User: The target is a ProQ/FinO domain-containing protein from Rhizobium sp. MHM7A.

Target sequence: MRRSSLAWRRRMAKRLGQQDREAVLDFHKLLAKNHPQTFSDPASPVARLAPLKVGIHRDLCEKYPDVSKKTIRNFVNGYVYHPAYLRLTAVAQTNRIDLEGQVSGVVTEEQAQHSLALMEKHAAERKARQQSKSA

Starting nanobody, numbered sequentially: EVQLVESGGGLVQAGGSLGLSCSASGLTSGYYNMGWYRQAPGKQREFVARIITERNIKYADTVKGRFTISRDNAKNTVYLQMNSLKPEDTAVYYCSSYDQMDGDYWGQGTLVTVSS

A model of the two together, with the target as the first chain:
Amino acid sequence: MRRSSLAWRRRMAKRLGQQDREAVLDFHKLLAKNHPQTFSDPASPVARLAPLKVGIHRDLCEKYPDVSKKTIRNFVNGYVYHPAYLRLTAVAQTNRIDLEGQVSGVVTEEQAQHSLALMEKHAAERKARQQSKSA
Amino acid sequence: EVQLVESGGGLVQAGGSLGLSCSASGLTSGYYNMGWYRQAPGKQREFVARIITERNIKYADTVKGRFTISRDNAKNTVYLQMNSLKPEDTAVYYCSSYDQMDGDYWGQGTLVTVSS
């Protein structure tokens, strides 16, 4: 049985196995190499440059047929729900960029409210974890 | 493929109540919102209600206090309980969903008619 709530939370926060995480990291590095105007290196302090075109995963599937659709889906899902990305999409009317770094739409007011609500939820979860850890 | 299917529409007398539901399938993340819009004949589609999280629910001013949105995450289903219905509530009601990966999805709509 699971013993530590912190260890359990870290395992639950990891939704991907090690092999899947490695594939996503390798893909991110490839994207930073091939699309530097859109993606920075995952080790960079600024790993997310701007909001992405909605549905960009379909463009990625088309451009990278040799990369599994699972890896592409895992990458995009992890990328767009990361706290740093939510902060970018919490500002309405911010430009979205495609794979070539060109403007492709904006963050709508409704989309910004979605990101703000998720940030609020994540902040509440962080506070609960810290209080549990201190206790 | 994401699909949204509404049900529960029909004819009801003014002052009555009606419950709508919307079942979602094919969603790929756990971070989607769900909501309801409506469109009366000759009018633009308007916002009715949205639930993002259990603590983030919004209603249009015209339905506050009469309509309640709720969600059953285990069933991927959103509900709209409509009370104290007025003829002005007559419209086709559309279920909507949004997430950051896939964008917006819409149901086919369900007709609600409120007679005097």

All structures and outcomes here are computed predictions, untested by experiment.

The first variant makes G30N, Y31H and Y32V in the binder's CDR1. G30 has no steady contact, Y31 touches target Y81, H114 and L118, and Y32 grazes target H114. True or false: these edits would boost predicted affinity.

Reply: True, predicted affinity goes up, and all three are kept. H31 makes no steady contact, but N30 rests against target Y81 and hydrogen-bonds through its backbone to target H114, while V32 meets target H114 and L118. The neighbours appear to take over Y31's job.

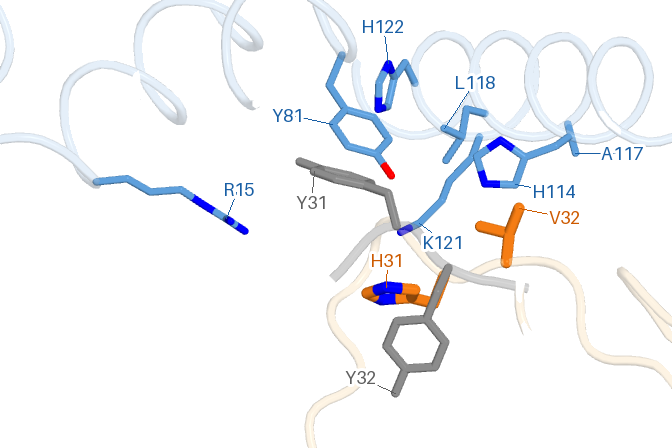
Y31H and Y32V near target Y81, H114 and L118, with old side chains gray, new ones orange and target residues blue. Each close-up shows one of several predicted models, with close polar atoms joined by dashes; only those that persist from model to model count as bonds in the text.

User: Binder N33 leans on target H114, and M101 in CDR3 contacts target G55, H57, R73, V76 and N77. If we swap in N33T and M101I, does the binder hold on any differently?

Reply: Yes, it is predicted to hold on better, and both edits carry forward. T33 hydrogen-bonds to target H114, and I101 nestles among target H57, V76, N77 and Y81. Either the hydroxyl's bond or the compact, branched isoleucine could be responsible.

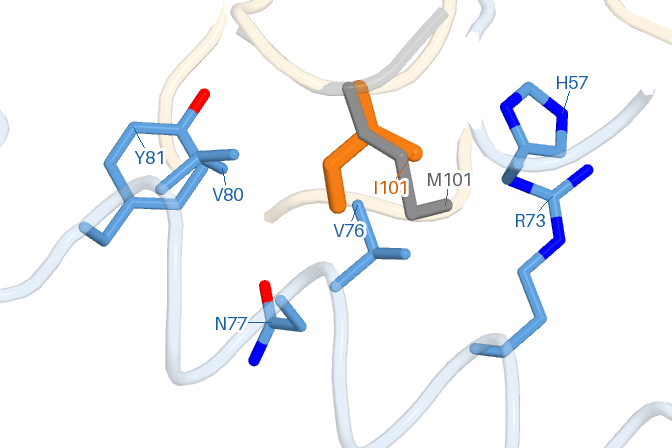
M101I among target H57, V76, N77 and Y81.

User: Binder H31 now touches target Y81 and L118, and K58 forms a salt bridge with target E110. Classify H31K with K58N as affinity-enhancing, affinity-reducing or neutral.

Reply: Neutral in the prediction, so neither is kept. K31 preserves the histidine's contacts, while N58 loses the salt bridge. That bridge may be dispensable, or offset by a new one from binder E54 to target K121.

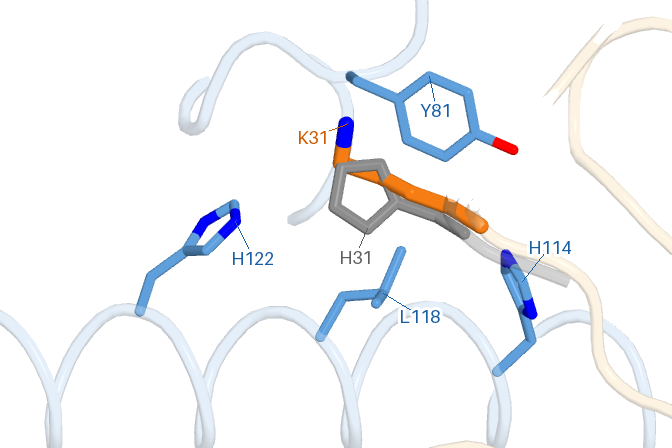
H31K beside target Y81 and L118.

User: Binder N30 now lacks a steady contact, H31 lies against target Y81 and L118, and I52 in CDR2 against target Q113, H114 and A117. Say we engineer in N30Q, H31I and I52M. Gain, loss or no real change?

Reply: A large predicted loss. Q30 finds no partner, I31 retains only target L118, and M52 meets target A117 and L118. Losing position 31's hold on target Y81 may matter, though no edit is isolated.

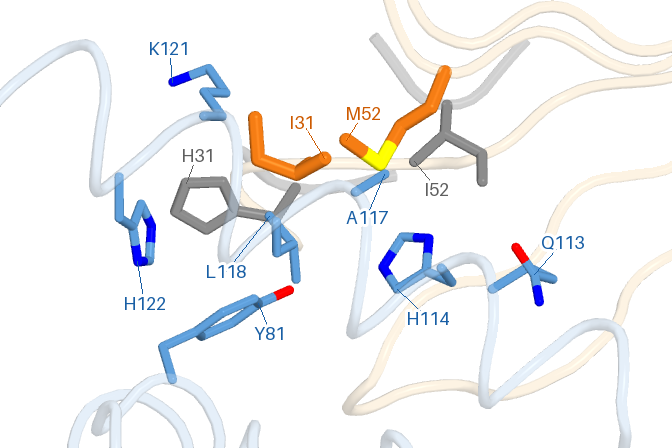
H31I and I52M near target Y81, A117 and L118.

User: In CDR3, Y98 rests on target Q111 and H114, and D104 grazes target Q111. Does the Y98P, D104W variant bind more tightly than the best design so far?

Reply: No, it is predicted to bind far less tightly. P98 touches target H114 and W104 target E110, but the binder shifts and its S29 and H31 release target Y81. Rigid proline or bulky tryptophan may distort the loop.

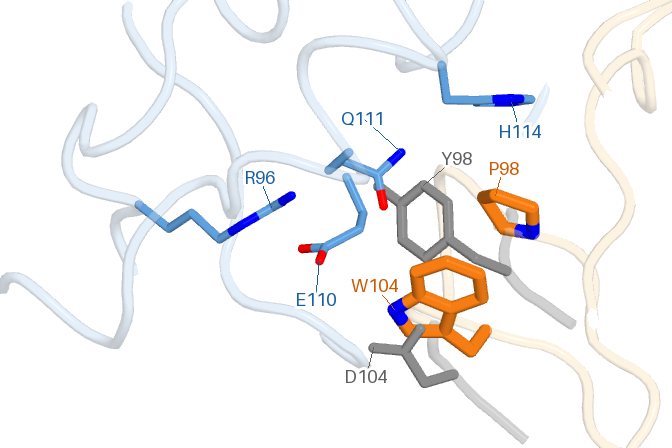
Y98P and D104W near target E110, Q111 and H114.

User: Binder D99 skims target Y81 and H114, and D102 has a salt bridge to target R73. Tell me if D99K with D102R compromises binding.

Reply: Yes, predicted binding is badly compromised. K99 only brushes the target, R102 lies against target H57 without the bridge, and the binder moves. Two new positive charges probably suit the surroundings of target R73 poorly.

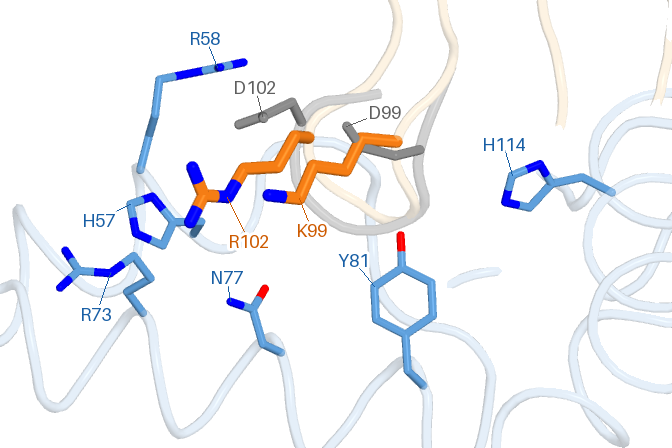
D99K and D102R near target H57, R73 and Y81.

User: Binder Y98 contacts target Q111 and H114, while D99 makes only glancing contact. True or false: Y98P with D99G would boost affinity.

Reply: False; predicted affinity falls sharply. P98 retains only target H114, G99 grazes target Q111, and the pose changes again. Both proline variants fare badly, which casts suspicion on Y98P, although it never appears alone.

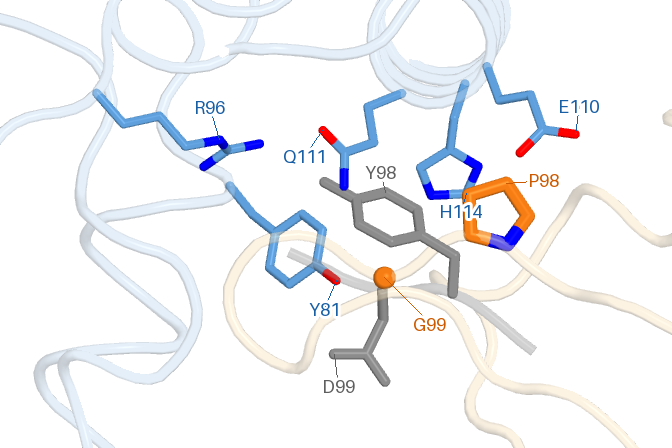
Y98P and D99G near target Q111 and H114.

User: In CDR2, R50 forms a salt bridge with target E110, and T53 touches target K121. If we swap in R50N and T53Y, does the hold change?

Reply: Yes, the modelled hold is much weaker. Y53 reaches target L118 and K121, but binder positions 50 and 58 both lose their bridges to target E110. The added ring may not repay that lost charge pairing.

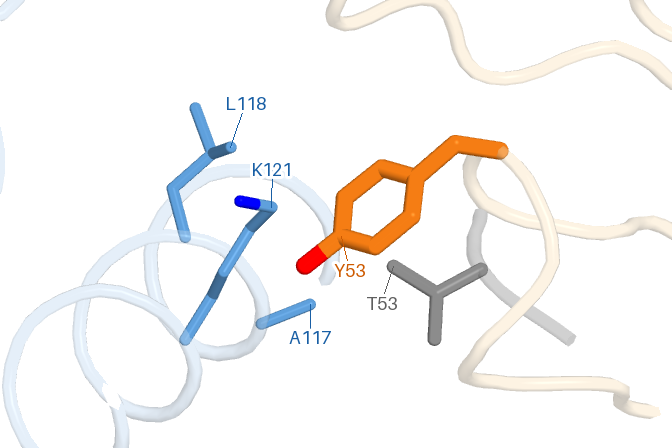
T53Y near target L118 and K121, with the old binder laid onto the new pose.

User: Binder H31 meets target Y81 and L118, and I101 meets target H57, V76, N77 and Y81. Is H31Y with I101F enhancing, reducing or neutral?

Reply: Neutral for predicted affinity, so neither is adopted. Y31 covers the same pair, and F101 contacts target H57, R73, V76 and N77. In this pose, the rings seem to offer comparable packing.

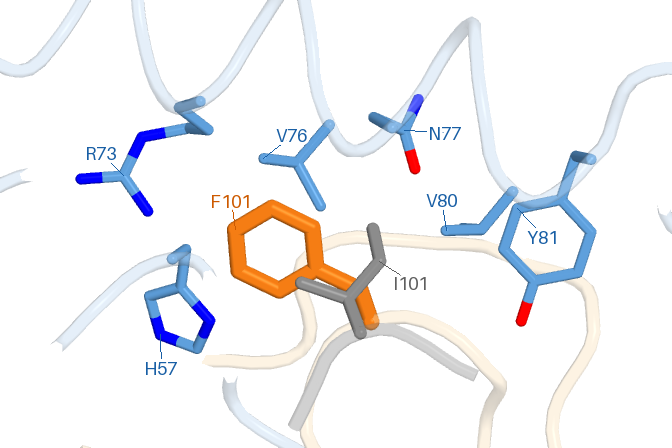
I101F among target H57, R73, V76 and N77.

User: Binder I52 lies on target Q113, H114 and A117, and Y98 on target Q111 and H114. Say we introduce I52M and Y98Q. Gain, loss or no real change?

Reply: A predicted gain, making this the best design so far. M52 stretches along target A117, L118 and K121, while Q98 touches target E110 and makes a backbone hydrogen bond to target H114. The salt bridges to target E110 go, but binder L27 and T28 now engage target R73 and H57. Since I52M also appears in a much poorer variant, the benefit may depend on this wider rearrangement.

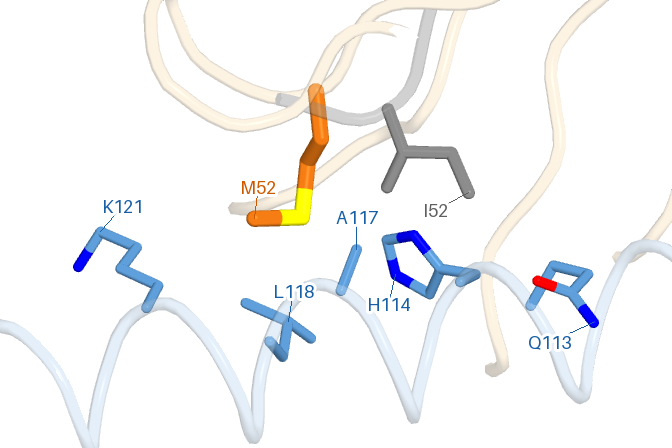
I52M beside target A117, L118 and K121.

User: Binder L27 hydrogen-bonds through its backbone to target R73, and S29 bonds to target Y81. Does the L27R, S29D variant bind more tightly than the best design so far?

Reply: No, less tightly, as modelled. D29 keeps its bond, but R27 has no steady contact, and binder T28 lets go of target H57 and R73. Loosening this stretch of CDR1 is the likely cost.

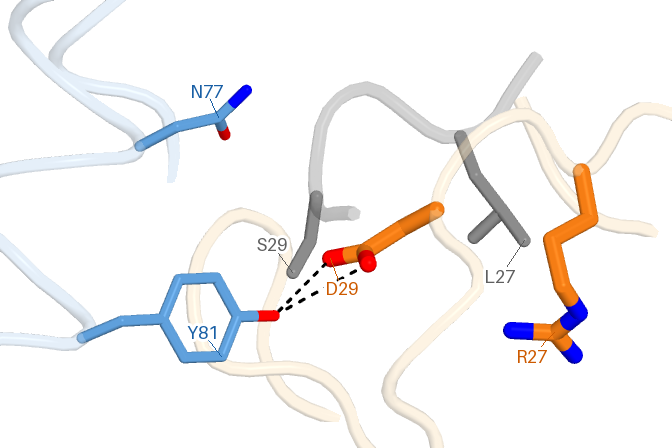
L27R and S29D with target N77 and Y81.

User: Binder S29 and H31 both hydrogen-bond to target Y81, and H31 also touches target L118. Tell me if S29D with H31S compromises binding.

Reply: Yes, predicted binding suffers. Both new residues still contact target Y81, but the small S31 misses target L118, and binder L27 and T28 lose contacts. S29D is common to both variants that loosen this stretch, so it may contribute.

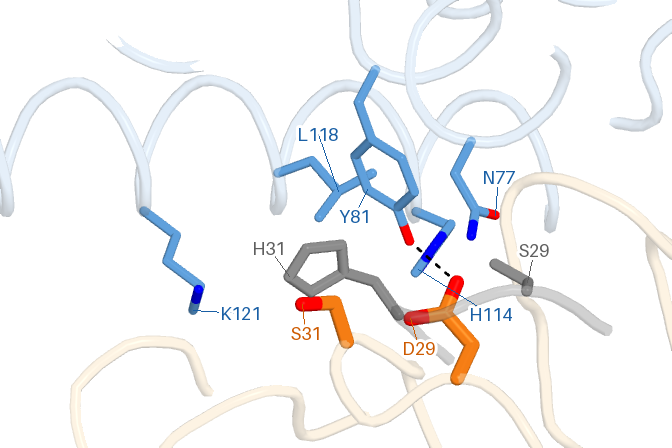
S29D and H31S near target Y81, H114 and L118.

User: Binder Q100 sits against target V80, Y85 and T89 and hydrogen-bonds to target R96, Q111 and S115. Binder D104 bonds to target T108 and Q111. True or false: Q100L with D104N would raise affinity.

Reply: False; computed affinity goes down. L100 still fits against target V80 and T89, but its side chain cannot hydrogen-bond, and N104 detaches. Either polar loss could explain the drop.

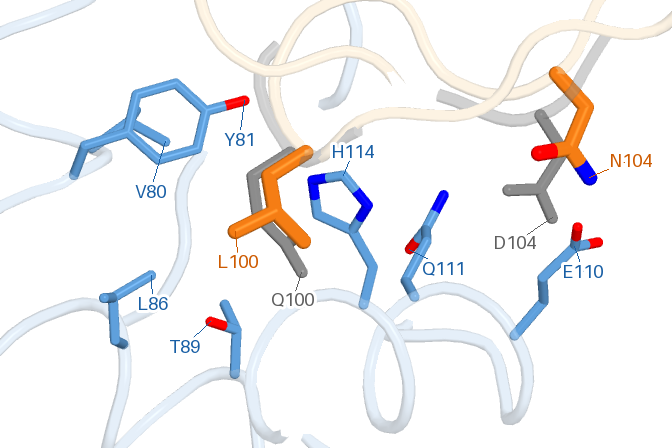
Q100L and D104N near target V80, T89 and Q111.

User: Binder R55 brushes target A124, and D104 holds target T108 and Q111. With R55F and D104Q swapped in, does the binder hold on differently?

Reply: Yes, it is expected to lose hold. Neither new residue makes steady contact, and binder T33 releases target H114. The missing hydrogen bonds are a plausible cause.

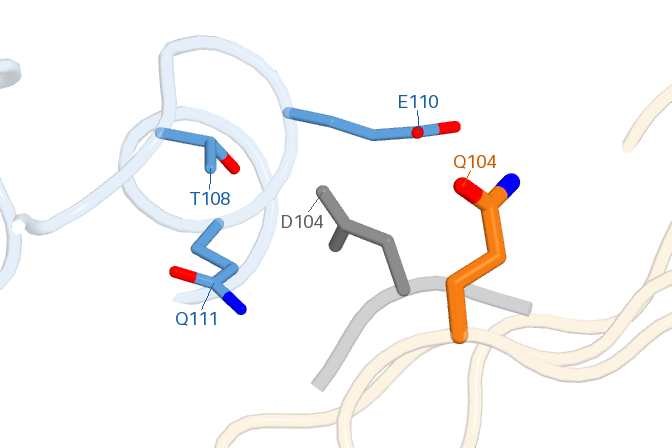
D104Q near target T108, E110 and Q111.

User: Binder N56 touches target A117 and bonds to target E120. Binder I101 pairs backbones with target G55 and sits among target H57, V76, N77 and V80. How would you classify N56H with I101F?

Reply: Strongly affinity-reducing, by prediction. H56 keeps both partners, but F101 retains only target G55 and V80 as the binder shifts and CDR1 loses contacts. Phenylalanine, tolerated earlier, may be too bulky for this arrangement, though N56H could share the blame.

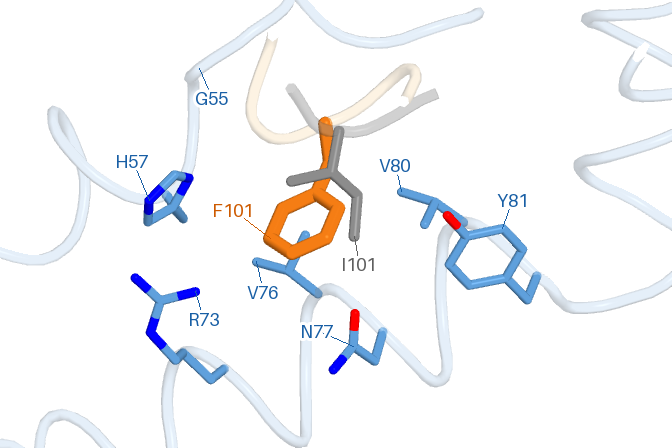
I101F near target G55, H57 and V80.

User: Binder Q98 contacts target E110 and H114, and I101 occupies the patch around target V76. Say we make Q98Y and I101F. Gain, loss or no real change?

Reply: A large predicted loss. Y98 returns to target Q111 and H114, F101 loses the bond to target G55, and binder L27 and T28 lose contacts. The two rings seem to undo the earlier rearrangement.

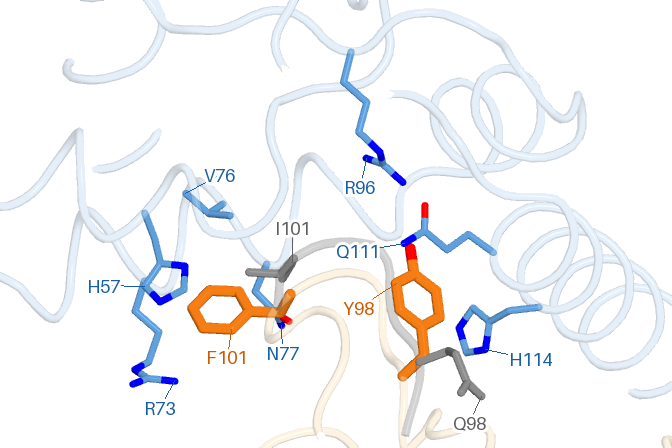
Q98Y and I101F near target H57, R73, Q111 and H114.

User: Binder N30 hydrogen-bonds to target N77, and D104 to target T108 and Q111. Does the N30D, D104S variant bind more tightly than the best design so far?

Reply: No, about as tightly in the prediction, so it is not kept. D30 adds salt bridges to target R15 and R73, while S104 loses contact. The two effects may cancel.

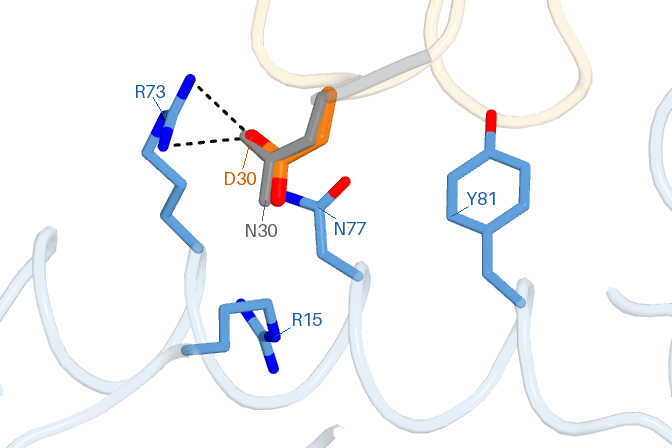
N30D near target R15, R73 and N77.

User: Which design is best overall, and what does this target want?

Reply: The best carries G30N, Y31H, Y32V, N33T, I52M, Y98Q and M101I. It is predicted to bind far better than the start, with a confidently modelled interface.

Final sequence: EVQLVESGGGLVQAGGSLGLSCSASGLTSNHVTMGWYRQAPGKQREFVARIMTERNIKYADTVKGRFTISRDNAKNTVYLQMNSLKPEDTAVYYCSSQDQIDGDYWGQGTLVTVSS

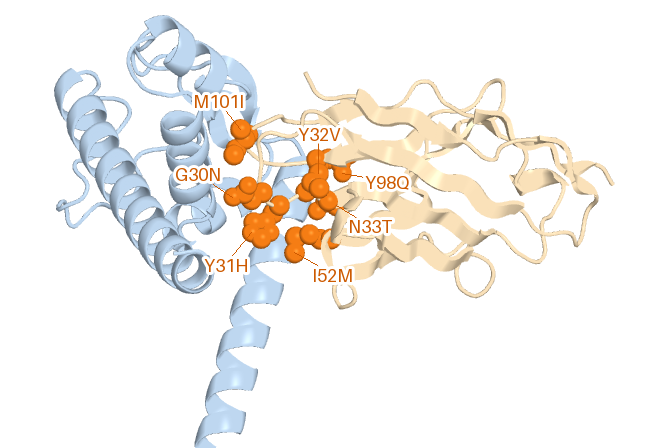
The final complex, with the target pale blue, the binder pale orange and side chains that differ from the start as orange spheres.

Because the edits come in groups, individual preferences are inferences. In CDR1, the predictions favor L27 through H31 lying along target H57, R73, N77 and Y81, with small, neutral hydrogen-bonding side chains at 28 and 29, and threonine at 33 reaching target H114. In CDR2, they favor methionine at 52 along target A117, L118 and K121, when paired with glutamine at 98.

In CDR3, they favor glutamine at 100 for both packing and hydrogen bonds, a compact hydrophobic residue at 101 against target V76 and V80, and aspartate at 104 facing target T108 and Q111. They disfavor variants with proline at 98, positive charges at 99 and 102, aspartate at 29 or, once the start of CDR1 is engaged, phenylalanine at 101.